# Refining a minibinder against a tetratricopeptide repeat protein

The binder covered a long, mostly helical surface of a tetratricopeptide repeat protein from Gammaproteobacteria, running from a pocket between the N-terminal helices, across a central loop, to a hydrophobic patch near the C-terminus.

Target sequence: MLNLDDELYEKISEMSDLGNSFMDDGEYPRALKIFEEALDLLPAPRNTWEAYTWLKAGIADALFSVKDYERATEELYDAMNGPDGASNPFILLRLGQSLYERGKSEGIDFLFKAYMLEGEEIFSEEDGKYLALVKDRLATNQSQLH

Starting binder, 67 residues: MEEMRELLLPFIRVLARKHPRAGRDFERRARAADDEELLRVIREFREFRVRHEGSFSRYGRRRWPRR

A model of the two together, with the target as the first chain:
Amino acid sequence: MLNLDDELYEKISEMSDLGNSFMDDGEYPRALKIFEEALDLLPAPRNTWEAYTWLKAGIADALFSVKDYERATEELYDAMNGPDGASNPFILLRLGQSLYERGKSEGIDFLFKAYMLEGEEIFSEEDGKYLALVKDRLATNQSQLH
Amino acid sequence: MEEMRELLLPFIRVLARKHPRAGRDFERRARAADDEELLRVIREFREFRVRHEGSFSRYGRRRWPRR
């Protein structure tokens, strides 16, 4: 397993911090652009790096923030194919949200997985409707116990 | 709770790749658990993940990866 070159790691880290600052300031298109530029710096094959997963999640978060749920879904599926992506609670949360906003009921399955991994904490800054969907599913599971 | 057990087991196996002893313990306990014990296993699994892999709130990261 290879590590990123120290200089490249530091550059990507700085770009990612800048992208996060844009996200904090609500400058989502700028965040998206810097995350994409950082992603382009990864040596091929790009999807073998842990940074790939994190940068795809950042790209998807920016897209989700501007309500581009179709592109967010695509980027989140890409993130799930990166290292540790399929078990990343934030990726699962954003995928579930993006699918749900597109009218895809399978989004609730991903919300439930995020809940399984981190509980209510991961929903604490989210619209309350998503945790409500999970709670409704828990109530259904409870009613099926005999 | 059977659905919760079925969803938990694959995540435990992912954890086991980096933490094999903890993973085996969590898996054994999850498979044998009744409903109340399963909720406790889930809580402990979450706490272990936070302690060793970090929390994925708001921006989804604790540190930038080196790889």

Binder helices 1 and 3 lay over target F112, M116 and L117, while the binder's tail stretched past target P89 toward Y9 and W54. All structures here were modelled, so every effect on binding is a prediction rather than a measurement. Each round began from, and was compared with, the best design so far.

## Round 1: L8A and F56Y

Binder L8, in helix 1, grazed target M116, while F56 in the tail touched target W54, N88 and P89. Predicted affinity held steady, and neither substitution was kept. A8 contacted target M116, and Y56 moved against target F90, retaining its backbone hydrogen bond to target E118.

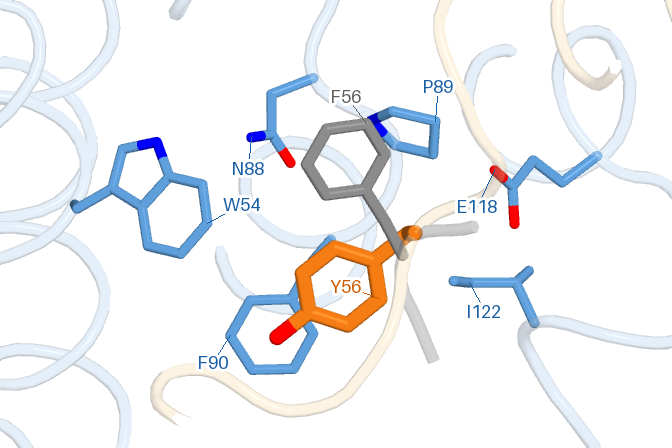
F56Y near target P89 and F90, with the old side chain gray, the new one orange and target residues blue. Here and below, any dashes link polar atoms that lie close in one sampled model; the text counts only contacts that most of the models share.

## Round 2: K18F and D35Y

In helix 1, K18 formed a salt bridge with target D84; in helix 3, D35 brushed target L145. The pair was expected to hurt and was dropped. Y35 reached target L138, N141, Q142 and L145, but F18 found no stable partner, so the lost bridge may have outweighed the new packing.

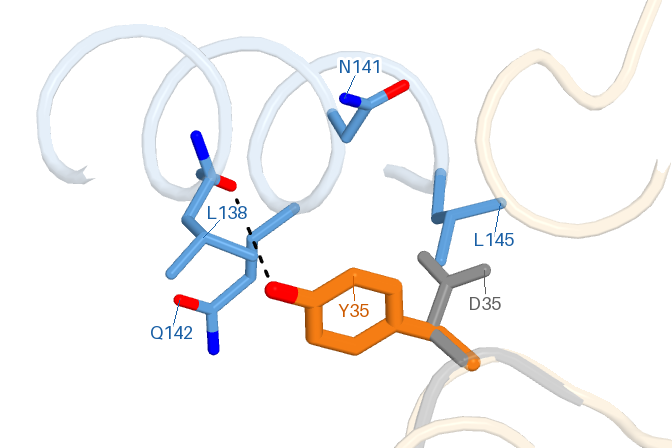
D35Y beside target L138, N141, Q142 and L145.

## Round 3: E3K and F45S

Binder E3, in helix 1, paired with target R137 and hydrogen-bonded to N141, while F45 in helix 3 rested on target L117. Predicted affinity fell, so the starting design stayed. K3 bridged to target D109 instead, and S45 lost contact, probably being too small and polar to cover the leucine.

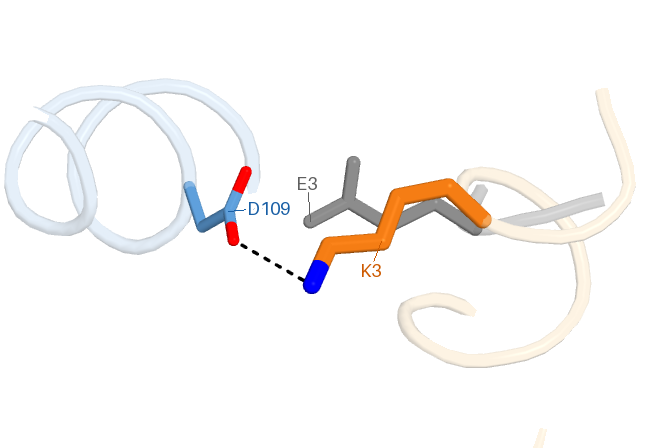
E3K beside target D109.

## Round 4: R67Q

The binder's terminal R67 touched target M1 and N3, paired with E50 and made backbone hydrogen bonds to E50 and A51. The substitution was expected to make little difference and was not kept. Q67 held no lasting contact, suggesting that these terminal interactions contributed little.

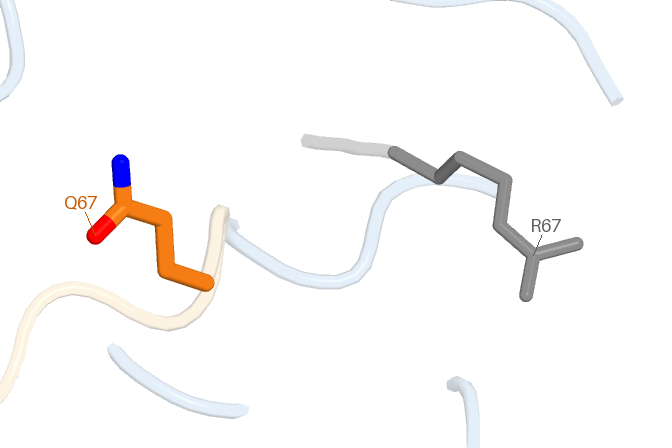
R67Q, with no target residue close enough to be drawn.

## Round 5: R58E and W64F

In the tail, R58 bridged to target E125, and W64 lay against target S16, W54 and L55. Predicted affinity rose, and both substitutions were carried forward. E58 had no steady partner, but F64 added packing against target Y9, I12, S13 and A51. The smaller ring probably fitted the pocket better, although neither change was tested alone.

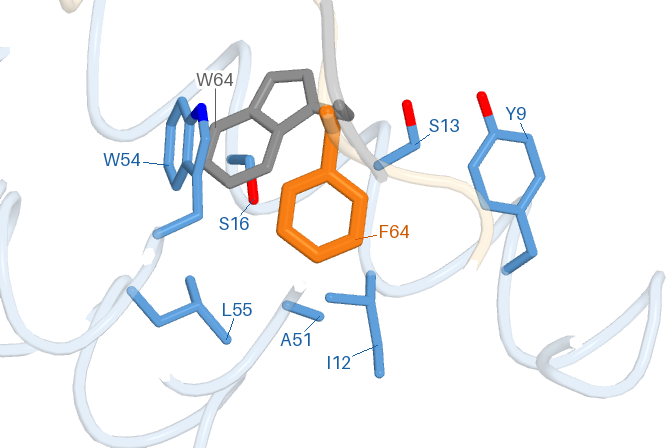
W64F among target Y9, I12, W54 and L55.

## Round 6: E3R and P65G

Binder E3 still paired with target R137, and P65 in the tail touched target E50, A51 and W54. With predicted affinity about level, the pair was set aside. R3 found target D109 but sat near the like-charged R137, while G65 traded packing for a backbone hydrogen bond to target E50. Gains and losses may have cancelled.

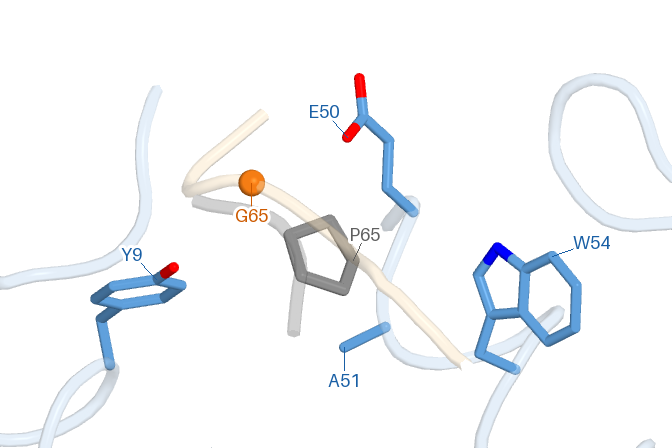
P65G near target E50, A51 and W54.

## Round 7: F56H and F64L

Binder F56 covered target N88, P89, F90 and E118, while F64 filled the N-terminal pocket. The variant was expected to bind about as well and was not adopted. H56 retained packing only with target P89, but L64 preserved most pocket contacts, suggesting that an aliphatic side chain could serve there.

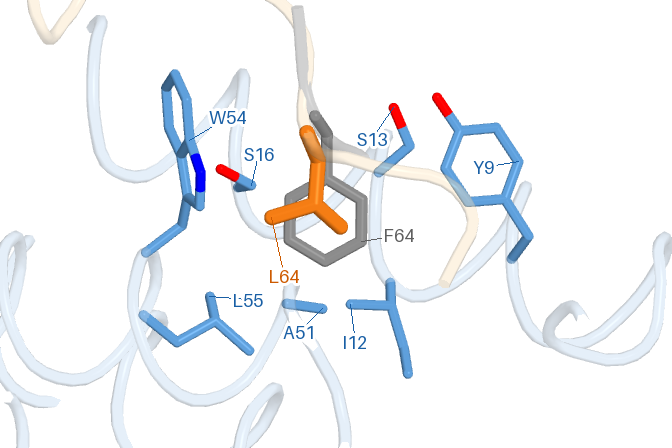
F64L among target Y9, I12, A51 and L55.

## Round 8: F45Y and F56E

Binder F45 sat on target L117, and F56 lay along target N88 to F90. Predicted affinity fell sharply, and both were discarded. Y45 still touched target L117, whereas E56 kept only its packing with target P89 and backbone bond to E118. A carboxylate beside that glutamate seems the likelier cause, though the added tyrosine hydroxyl cannot be excluded.

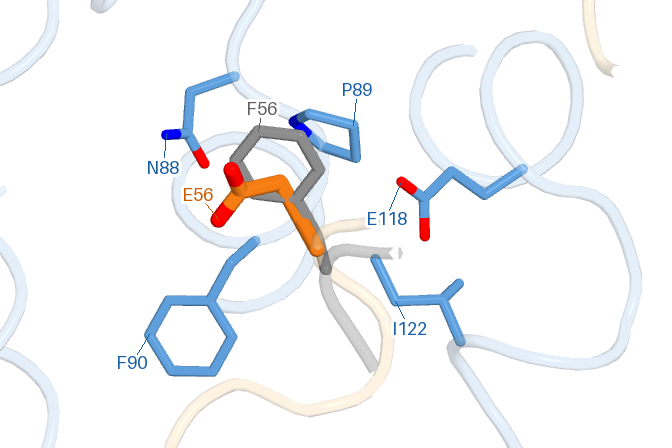
F56E near target P89, F90 and E118.

## Round 9: I42A and R67Q

I42, in binder helix 3, leaned on target M116, and R67 contacted target M1, N3, E50 and A51. This design was expected to be a much weaker binder and was dropped. A42 lost contact, Q67 touched only target E50, and binder F45 left target L117. Since R67Q alone had been neutral earlier, the shortened side chain at 42 was probably responsible.

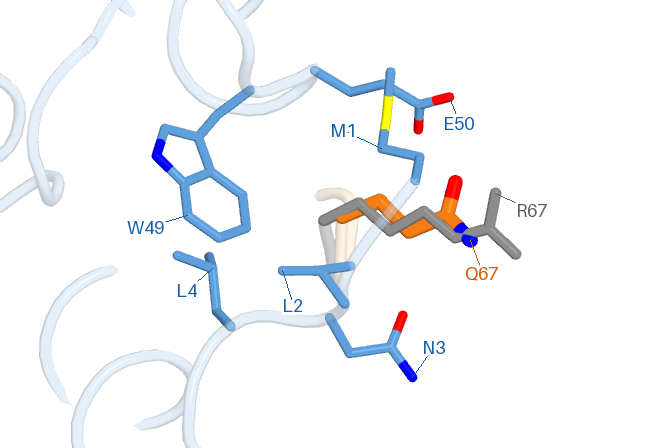
R67Q near target M1, N3 and E50.

## Round 10: F56W

Binder F56 lay against target N88, P89, F90 and E118. Tryptophan was expected to help, and it joined the best design so far. W56 kept much the same partners, while binder Y59 gained a hydrogen bond to the backbone of target W54. The larger ring may have covered this surface more fully and steadied the tail.

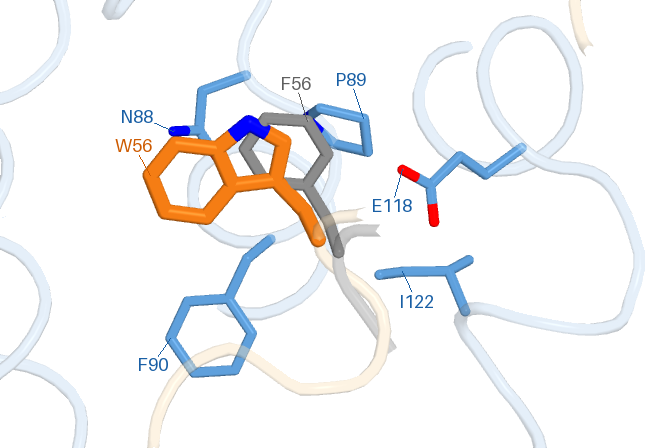
F56W against target N88, P89 and F90.

## Round 11: K18I and I42T

Binder K18 paired with target D84, and I42 touched target M116. A large fall in predicted affinity ruled the pair out. I18 lost the salt bridge, while T42 still reached the methionine. Both the missing charge and a more polar residue on the hydrophobic patch could have contributed.

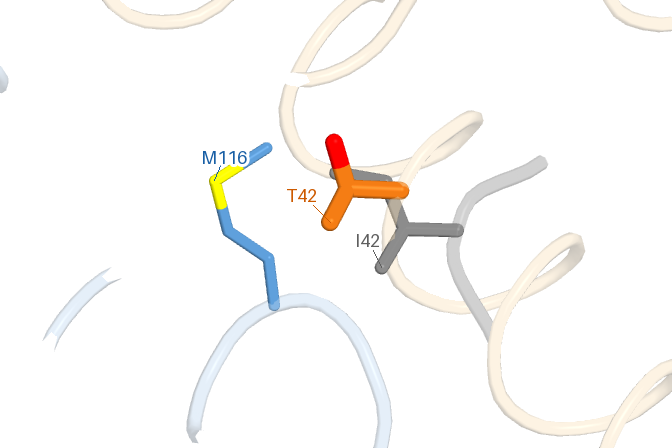
I42T beside target M116.

## Round 12: P65S

Binder P65 nestled against target E50, A51 and W54. Serine was expected to hurt, so proline stayed. S65 hydrogen-bonded to target E50 but lost the packing, and binder Y59 lost contacts too. Glycine had been tolerated alongside E3R, so loss of the ring may not be the whole explanation.

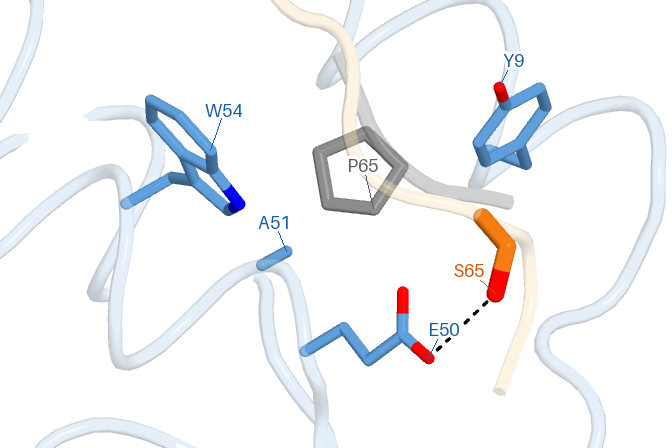
P65S near target E50, A51 and W54.

## Round 13: F11R and F64Y

F11, in binder helix 1, touched target S87, L92, K113 and L117, while F64 occupied the pocket by target I12 and L55. Predicted affinity dropped steeply, and neither was kept. The binder shifted, with R11 bridging to target E118 and Y64 touching only target Y9 and S13. Polar groups probably suited these sites poorly, but their effects could not be separated.

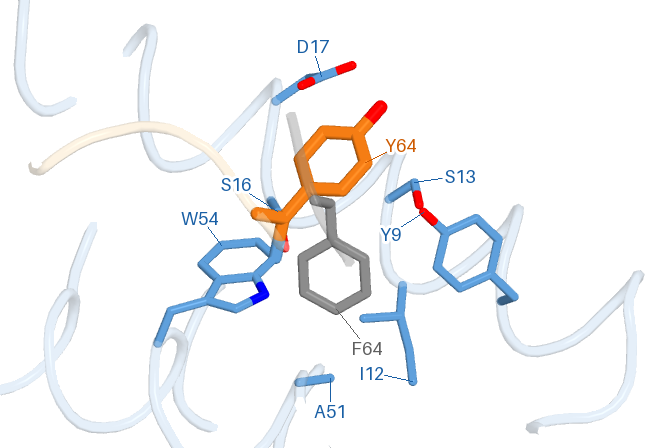
F64Y near target Y9, S13 and W54.

## Round 14: K18R and R46Q

Binder K18 bridged to target D84, and R46 in helix 3 hydrogen-bonded to the backbone of target Y115 and M116. The result was expected to be a stronger binder, and both were retained. R18 paired with target E50 as well as D84, while Q46 preserved the backbone bonds. Arginine's longer reach is a plausible explanation, though it was not isolated.

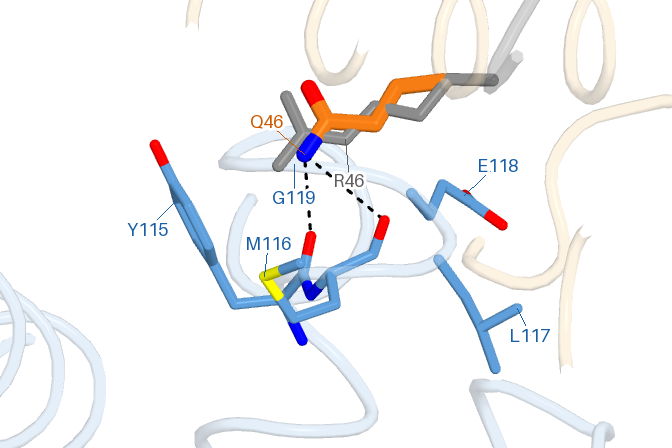
R46Q beside target Y115, M116 and E118.

## Round 15: R66V

In the tail, R66 bridged to target D6, lay against Y9 and made a backbone hydrogen bond with L4. Predicted affinity fell, and arginine stayed. V66 only skimmed target Y9 and E50, and binder R67 lost its backbone bonds, suggesting that R66 had held the tail's end in place.

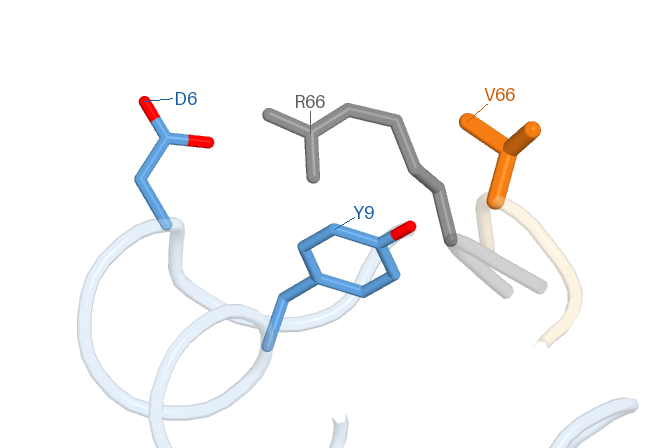
R66V near target D6 and Y9.

## Round 16: F64E and R66L

Binder F64 sat among target Y9, I12, W54 and L55, with R66 engaging target L4, D6 and Y9. Expected to be a weaker binder, this variant was discarded. E64 scarcely reached the pocket, and L66 touched target E50 instead. The cost of burying a charge and the lost salt bridge probably both mattered.

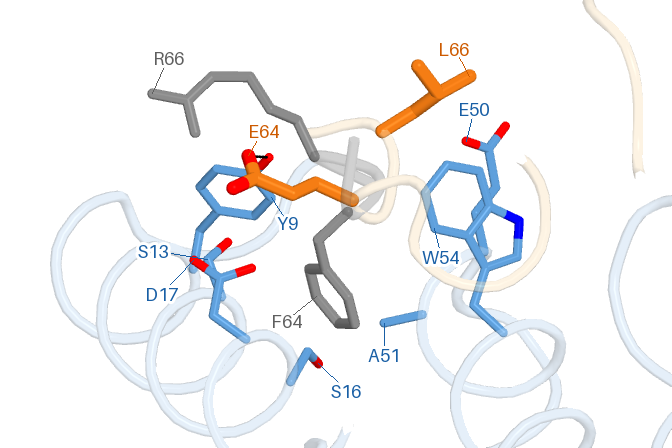
F64E and R66L near target Y9, S13, E50 and W54.

## The final design

The best design overall came from round 14 and carried K18R, R46Q, F56W, R58E and W64F. It was expected to be a much stronger binder than the start, with a confidently modelled interface.

Final sequence: MEEMRELLLPFIRVLARRHPRAGRDFERRARAADDEELLRVIREFQEFRVRHEGSWSEYGRRRFPRR

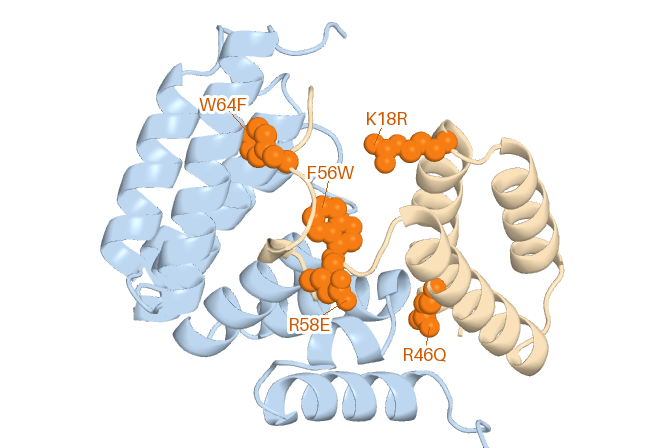
The final complex, with the target pale blue, the binder pale orange and side chains that differ from the start as orange spheres.

## What this target wants from a binder

The predictions favored two hydrophobic anchors in the binder's tail: phenylalanine at 64, or possibly leucine, in the pocket around target I12 and L55, and tryptophan at 56 over target P89 and F90. They also favored keeping binder P65 and R66, the latter paired with target D6, whereas position 67 appeared more forgiving.

On the binder's helices, the preferred designs kept hydrophobic F11, I42 and F45 over target M116 and L117, a hydrogen-bond donor at 46, and arginine at 18 facing target E50 and D84. The predictions argued against polar or charged groups at 11 and 64, an acid at 56, small side chains at 42 and 45, and losing the positive charge at 18, although these warnings all rest on paired substitutions.